# A helical minibinder against a DUF302 protein

A surface that mixes exposed backbone, nonpolar side chains and charges sets a binder conflicting demands. Covering the nonpolar parts releases water, but any polar group covered along with them needs a new partner. Such a site was presented by a DUF302 domain-containing protein from Acidihalobacter, here paired with a 63-residue minibinder.

The target sequence, possibly one domain of the protein: MISLLVVGLLGAEPAFAAKVTHIDIPATVVKLPLAKGVTPSEAIQSMKLRANFLNFKLVAHQDLSAQLKAMGAKHVRTLDIYQFCKPTVAYEMVSFNMAYAAYLPCRIAVVQGKHGHYWLTMLNPKLLLSRKMPPALKKSADSVIAGLMKIIKAGADGAL

The starting binder: PTDDLTLDERNVYNQAIVIIEQQGLNSAEDEEFLIMSFIDDVDMDPARIRRVVQRAFADFRRR

Modelled complex:
């Protein structure tokens, strides 16, 4: 009489995953409309010029609206992402805590609404500050935060 | 304070305060432009957006 059934584990849990909590996305961003009469092309040039003046590197450009058009989309509103950073400060922040690699380099996106208004948006860079940062790193991070605010403001204003 | 605002209204209010400060907005034309910009961005009744942005300007002017 053979009666041993091997009972397989019901729903063996996969590797533990972090519990997901929802954040209030609009509360986490800095968002500026382009000033009246400023084109997205002018905003982009103003950001690049200000970044260069402040010794920020343009390290990435992701034109998602162009990608969607290449895939066959016909009515694509602007979604165009620029990443500016000081690479040495970004590397020091990642060396302090690897989680910063998920947030850096900071992104400023050009986004168009349904009625043609343009916005510049980025993660509020003050959220990247930690009380545990060494004082020298915090000073460098504060300087980068101030620079990013100047860059996004220059873009929104069309300032040269 | 803004305790009487919903979460979505408070987000618009707080963003408007930042924009008014950063861009030096003051005129009635500036106010109308900002209202229309938020109407284009936020999925909320336009009348509510208008009231919240108008409140942000009023509160900013009292500083």
């Amino acid at each position: 009489m053979i009666s041993l059934l091997v009972v397989g584990l019901l729903g063996a849990e996969p590797a533990f995953a972090a519990k997901v909590t929802h954040i209030d996305i609009p509360a986490t961003v800095v968002k500026l409309p382009l000033a009246k009469g400023v084109t997205p092309s002018e905003a982009i040039q103003s950001m690049k010029l200000r970044a260069n003046f402040l010794n920020f590197k343009l390290v990435a450009h992701q034109d998602l609206s162009a990608q969607l058009k290449a895939m066959g989309a016909k009515h694509v509103r602007t979604l165009d992402i620029y990443q500016f950073c000081k690479p040495t400060v970004a590397y020091e922040m990642v060396s302090f805590n690897m989680a910063y690699a998920a947030y850096l380099p900071c992104r400023i996106a050009v986004v168009q609404g349904k009625h043609g208004h343009y916005w510049l948006t980025m993660l509020n860079p003050k959220l990247l500050l930690s009380r545990k940062m060494p004082p020298a790193l915090k000073k460098s991070a504060d300087s980068v935060i101030a620079g990013l605010m100047k860059i996004i403001k220059a873009g929104a204003d069309g300032a040269l | 304070p803004t305790d009487d605002l919903t979460l979505d209204e408070r987000n618009v209010y707080n963003q408007a305060i930042v924009i008014i400060e950063q861009q030096g907005l003051n005129s009635a034309e500036d106010e109308e432009f900002l209202i229309m910009s938020f109407i284009d961005d936020v999925d909320m009744d336009p009348a509510r957006i208008r009231r919240v942005v108008q409140r942000a300007f009023a509160d900013f002017r009292r500083r």

All structures here were computed, and every effect on binding comes from calculation rather than experiment.

At the outset, the binder's first helix ran past target residues Asp24, Pro26, Leu32 and Pro33. Its second helix lay against the target's Trp119 and the turn from Gly113 to His117, and formed salt bridges with target Lys31 and Lys36. Each mutant carried one substitution and was compared with the working design, the best found up to that point.

## Valine in place of Gln23

With valine in place of Gln23, in the binder's first helix, predicted binding was reduced. The glutamine had hydrogen-bonded to the backbone of target Pro33, whereas the mutant could not be placed on the target with confidence. Valine is short, branches close to the backbone and suits helices poorly, so it may have lacked the reach this position required.

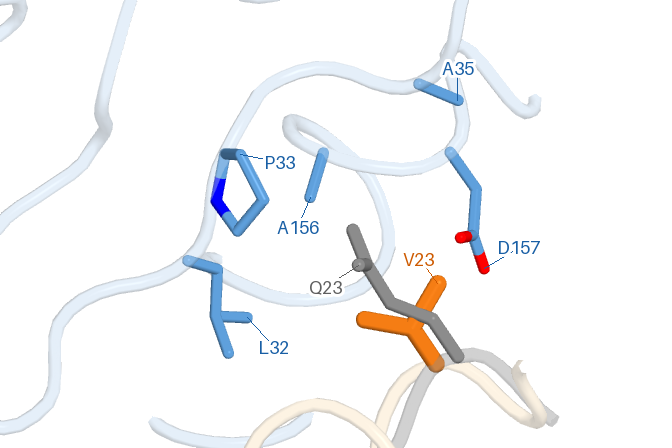
Valine (orange) in place of Gln23 (gray), with target residues Leu32, Pro33, Ala35, Ala156 and Asp157 in blue. Here and below, any dashes link polar atoms that lie close in one sampled model; a bond that most other predictions lack is treated as absent in the text.

## Alanine in place of Ser37

Alanine in place of Ser37, in the second helix, greatly improved predicted binding. The serine had rested against target Trp119 and hydrogen-bonded to it through the binder's backbone. Alanine kept both interactions and also packed against target His117. Nearby, binder Asp40 gained a hydrogen bond to His117, and binder Phe33 shifted from target Ala35 to Pro33.

A methyl group probably suited the space beside these aromatic rings better than a hydroxyl, which is costly to strip of water. Alanine also favors helix formation. This mutant became the working design.

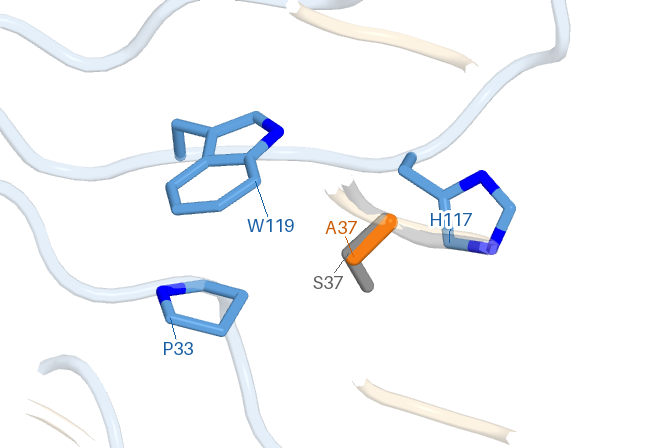
Alanine in place of Ser37, with target Pro33, His117 and Trp119.

## Tyrosine in place of Phe33

The mutant with tyrosine in place of Phe33 ranked better and was carried forward, together with Ala37. The phenylalanine, on the second helix, had packed against target Pro33, Lys36 and His117. Tyrosine retained Lys36 and His117, exchanged Pro33 for Ala35, and hydrogen-bonded to the backbone of target Leu34. The likely advantage was that it kept an aromatic ring for packing while offering a hydroxyl to the loop's polar backbone.

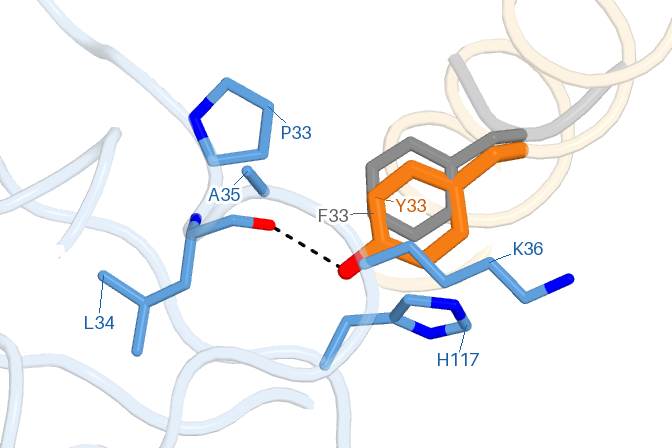
Tyrosine in place of Phe33, with target Pro33, Leu34, Ala35, Lys36 and His117.

## Valine in place of Asp40

Predicted binding fell sharply with valine in place of Asp40. From the second helix, the aspartate had hydrogen-bonded to the backbone of target Lys114, His115, Gly116 and His117, and to both histidine side chains. No reliable complex emerged for the mutant. A carboxylate can gather several backbone NH groups around itself in a turn, and valine's hydrocarbon side chain presumably left them without a partner.

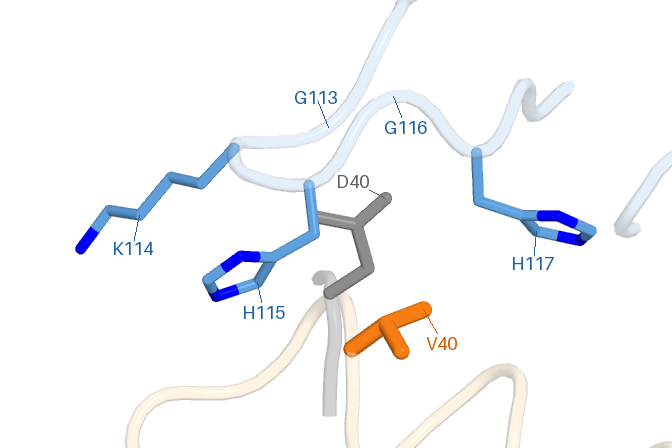
Valine in place of Asp40, with the target segment from Gly113 to His117.

## Leucine in place of Ile19

Leucine in place of Ile19 ranked far worse. The isoleucine had projected from the first helix onto a nonpolar patch formed by target Leu32, Pro33 and Trp119, but with leucine the binder's position became uncertain. The two residues are isomers that differ in where they branch, which suggested that the patch selected for shape as well as hydrophobicity.

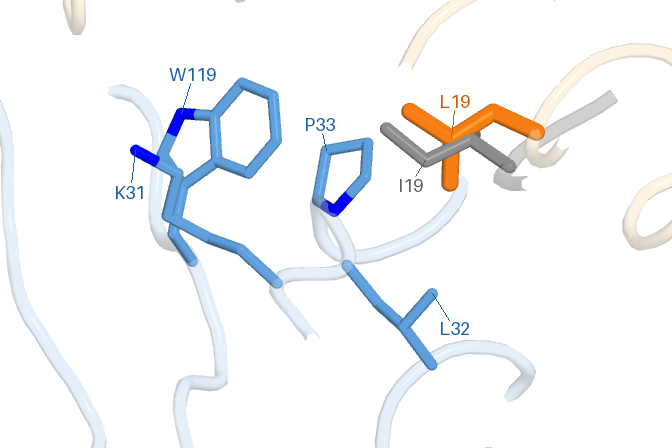
Leucine in place of Ile19, with target Lys31, Leu32, Pro33 and Trp119.

## Asparagine in place of Gln23

Asparagine in place of Gln23 greatly reduced predicted binding. The binder's hydrogen bond to the backbone of target Pro33 disappeared, and the asparagine only grazed target Leu32, Pro33, Ala156 and Asp157. It carries the same amide as glutamine on a chain one carbon shorter. As with valine, insufficient reach was a plausible cause.

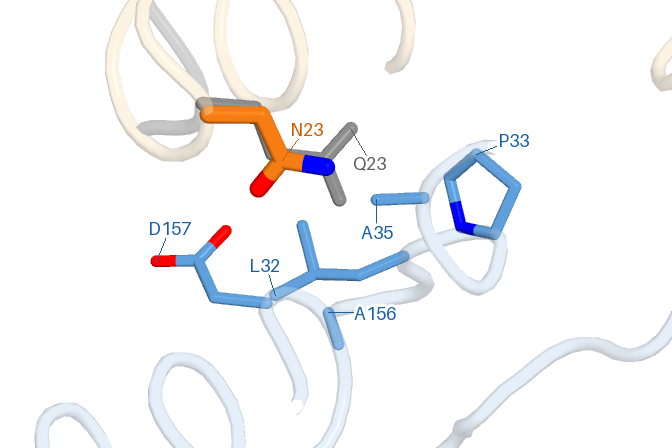
Asparagine in place of Gln23, with target Leu32, Pro33, Ala35, Ala156 and Asp157.

## Leucine in place of Phe38

With leucine in place of Phe38, the binder ranked worse. Both side chains packed from the second helix onto target Trp119, so the contacts alone did not explain the difference. A broad aromatic ring may have covered the indole more fully, or better supported the binder's own helices.

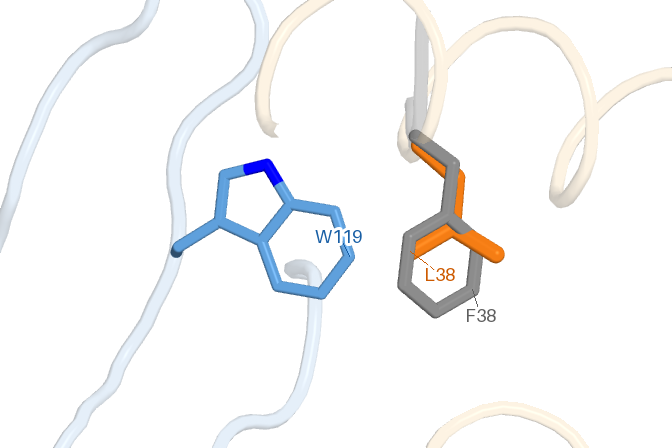
Leucine in place of Phe38, with target Trp119.

## Methionine in place of Ile19

Methionine in place of Ile19 brought a large reduction in predicted binding. Where isoleucine had fitted against target Leu32, Pro33 and Trp119, the mutant yielded no trustworthy arrangement. Methionine is nonpolar but unbranched and flexible. Taken with the leucine result, this pointed to a preference for isoleucine's compact shape, with its branch next to the backbone.

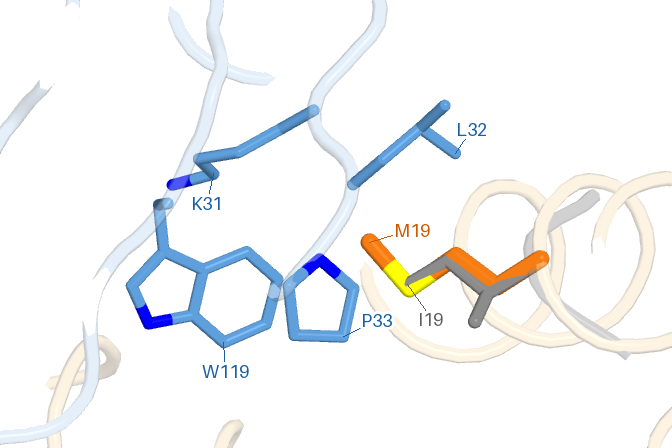
Methionine in place of Ile19, with target Lys31, Leu32, Pro33 and Trp119.

## Glutamine in place of Asp40

The mutant carrying glutamine in place of Asp40 ranked far worse. Glutamine still touched target His115 and His117 and hydrogen-bonded to the latter, but all of aspartate's bonds to the backbone of the turn were gone. Binder Gln22 and Ala37 also lost their backbone hydrogen bonds to target Lys153 and Trp119, respectively. A longer, neutral side chain apparently could not fit the turn, and the disturbance spread along the interface.

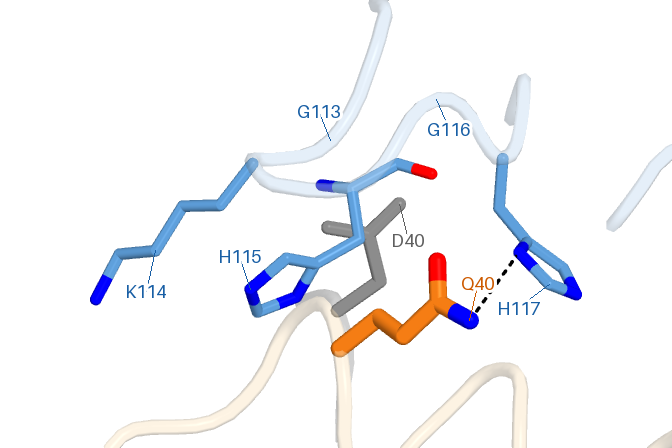
Glutamine in place of Asp40, with the target segment from Gly113 to His117.

## Tyrosine in place of Ala37

Tyrosine in place of Ala37 lowered predicted binding steeply. Like alanine, it packed against target His117 and Trp119. It also reached target Pro33 and Tyr118 and hydrogen-bonded to the backbone of target Leu34 and Tyr118. However, the backbone bond from binder position 37 to Trp119 was lost, and binder Tyr33 no longer packed against His117. The large ring probably disrupted a close fit, at a cost that its new contacts did not repay.

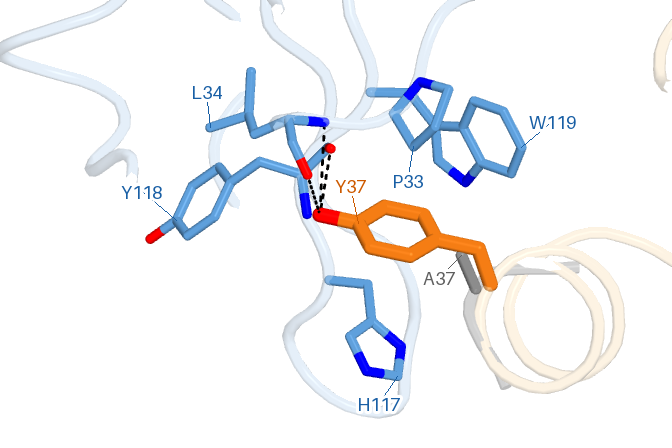
Tyrosine in place of Ala37, with target Pro33, Leu34, His117, Tyr118 and Trp119.

## Methionine in place of Gln23

Predicted binding improved with methionine in place of Gln23. Glutamine's hydrogen bond to the backbone of target Pro33 gave way to packing against target Pro33, Ala35 and Ala156. The binder's neighboring Gln22 lost its contact with target Leu32 and its backbone bond to target Lys153.

The hydrogen bond at position 23 was therefore dispensable. Unlike valine and asparagine, methionine preserved glutamine's reach, and its nonpolar end likely suited the proline and alanines better. Met23 joined Tyr33 and Ala37 in the working design.

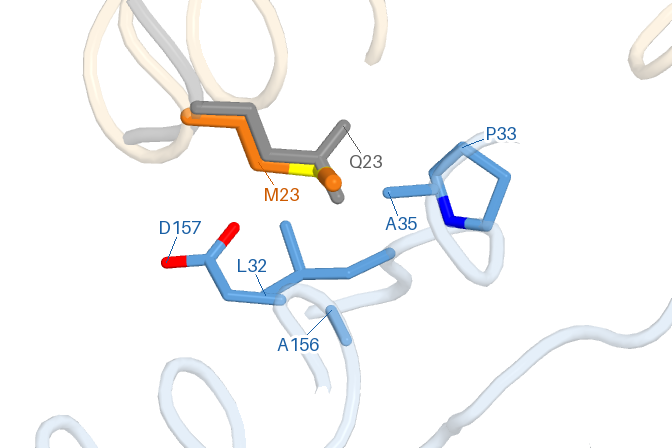
Methionine in place of Gln23, with target Leu32, Pro33, Ala35, Ala156 and Asp157.

## Phenylalanine in place of Leu34

Phenylalanine in place of the binder's Leu34 ranked worse. The leucine, on the second helix, had only brushed target Pro33 and Trp119. Phenylalanine packed against Pro33, and binder Gln22 regained target Leu32, but binder Met23 lost its own contact with Pro33. The ring seems to have competed for a surface that was already well covered.

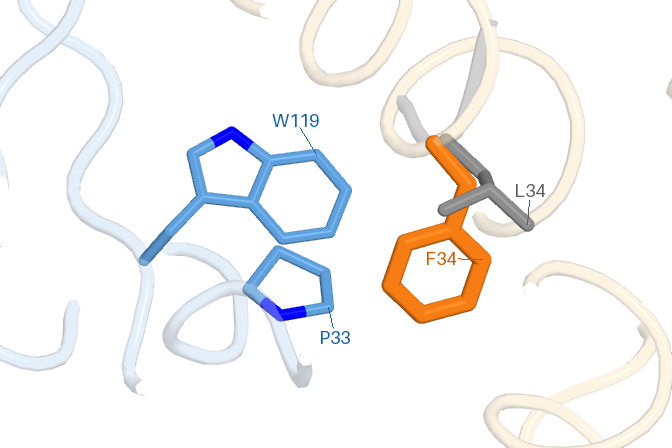
Phenylalanine in place of binder Leu34, with target Pro33 and Trp119.

## Asparagine in place of Asp40

Asparagine in place of Asp40 reduced predicted binding. It kept contact with target His115 and His117 and a hydrogen bond to His117, but none of the bonds to the turn's backbone. Target Trp119 also lost its packing with binder Ile19 and its hydrogen bond with the backbone of binder Ala37.

Asparagine nearly matches aspartate in size, but lacks its charge and replaces an accepting oxygen with a donating NH2 group. Together with the valine and glutamine mutants, it implied that the turn favored the carboxylate itself.

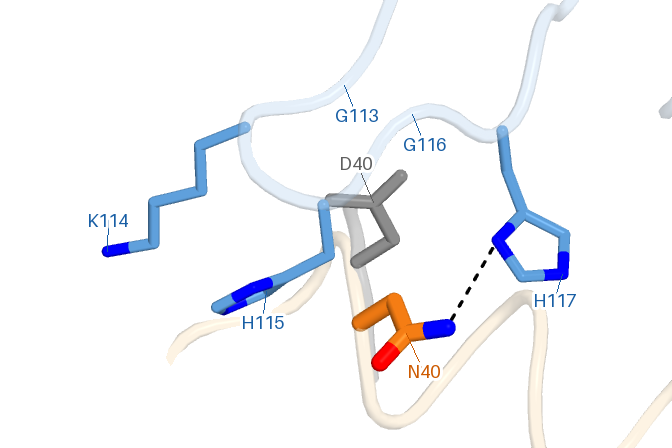
Asparagine in place of Asp40, with the target segment from Gly113 to His117.

## Methionine in place of Asp41

The binder ranked worse with methionine in place of Asp41. The aspartate, on the second helix, had formed a salt bridge with target Lys31 while resting against target Trp119. Methionine kept Trp119 and added target Val111, and binder Gln15 and Met23 picked up target Lys31 and Leu32, respectively. The extra packing apparently did not compensate for the lost charge pair.

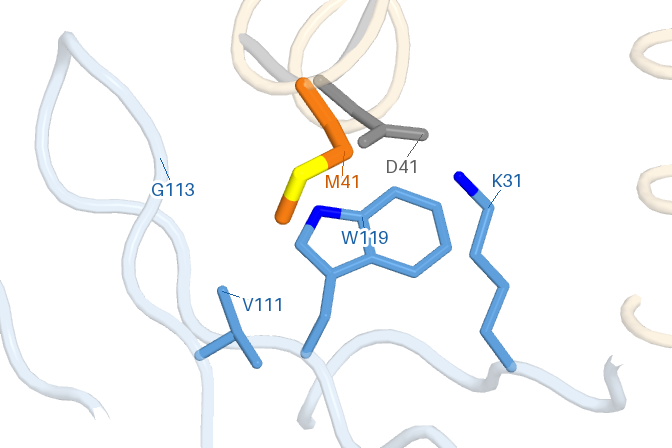
Methionine in place of Asp41, with target Lys31, Val111, Gly113 and Trp119.

## Glutamine in place of Met36

Glutamine in place of Met36 left predicted binding essentially unchanged. Both side chains made only glancing contact with target His117, so this position on the second helix probably lay too far toward the rim for polarity to matter. The working design retained methionine.

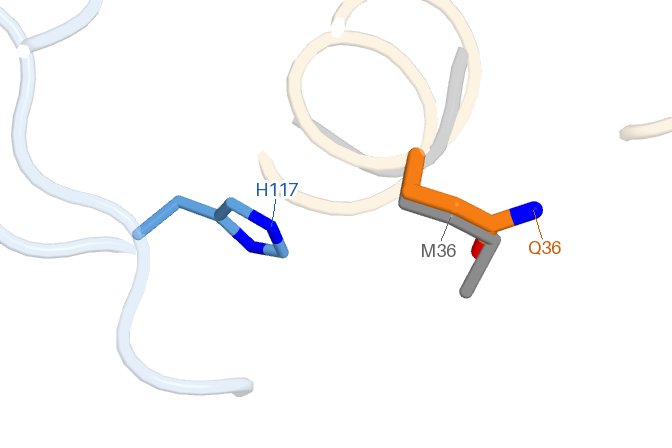
Glutamine in place of Met36, with target His117.

## Glutamate in place of Phe38

With glutamate in place of Phe38, predicted binding was greatly reduced. The phenylalanine had packed against target Trp119, while the mutant settled into no dependable position. Burying a carboxylate beside the indole would be expected to cost considerable hydration energy. This fitted the milder loss with leucine, which at least remained nonpolar.

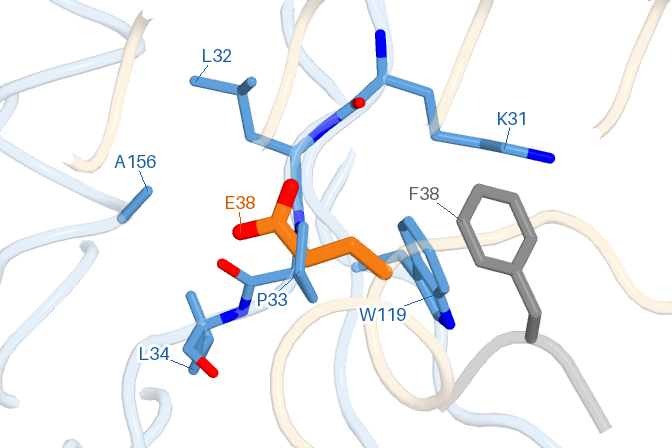
Glutamate in place of Phe38, laid onto the earlier design's pose, with target Lys31, Leu32, Pro33, Leu34, Trp119 and Ala156.

## Valine in place of Leu7

Valine in place of Leu7 ranked about the same as the working design. Leucine had packed against target Asp24 from the first helix, and the shorter valine scarcely reached it, while binder Ile19 gained a contact with target Lys31. Packing hydrocarbon against a charged loop residue had probably contributed little. Leucine was kept.

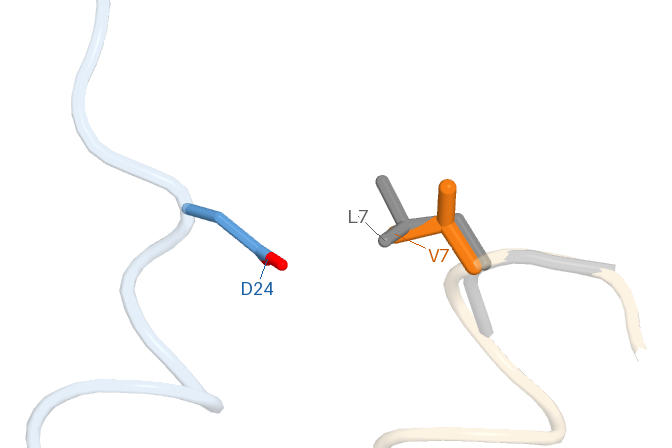
Valine in place of Leu7, with target Asp24.

## What the target asked of a binder

The best design combined Met23, Tyr33 and Ala37. It ranked far better than the starting binder, and its modelled interface was a confident one.

Its sequence: PTDDLTLDERNVYNQAIVIIEQMGLNSAEDEEYLIMAFIDDVDMDPARIRRVVQRAFADFRRR

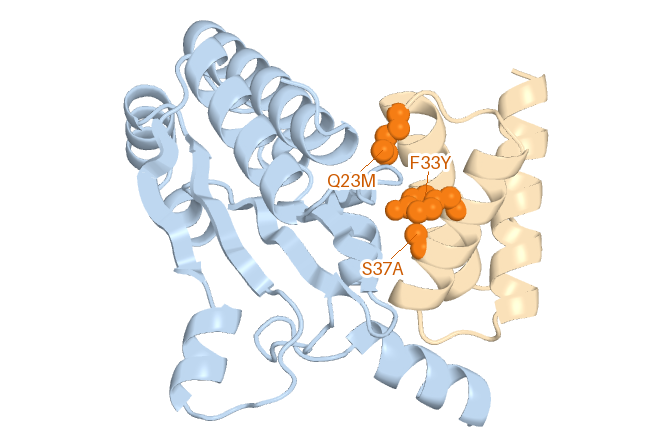
The final complex, with the target in pale blue, the binder in pale orange and the side chains that differ from the start as orange spheres.

The predictions favored a closely fitted nonpolar center around target Pro33 and Trp119. On the binder, this meant isoleucine at 19, an aromatic ring at 38, a small nonpolar residue at 37 and a long nonpolar one at 23.

Around that center, they favored well-placed polar groups: binder Asp40 in the target's Gly113 to His117 turn, Asp41 opposite target Lys31, and Tyr33 against the backbone of target Leu34. Binder Asn11, Gln15 and Glu29 kept polar contacts with target Asp24, Pro26 and Lys36, respectively, but were never varied. Binder positions 7 and 36 each tolerated the one substitution tried.

The changes to avoid in the binder, by these predictions, were shortening the side chain at 23, reshaping that at 19, adding bulk at 34 or 37, placing a negative charge at 38, and removing the charge at 40 or 41.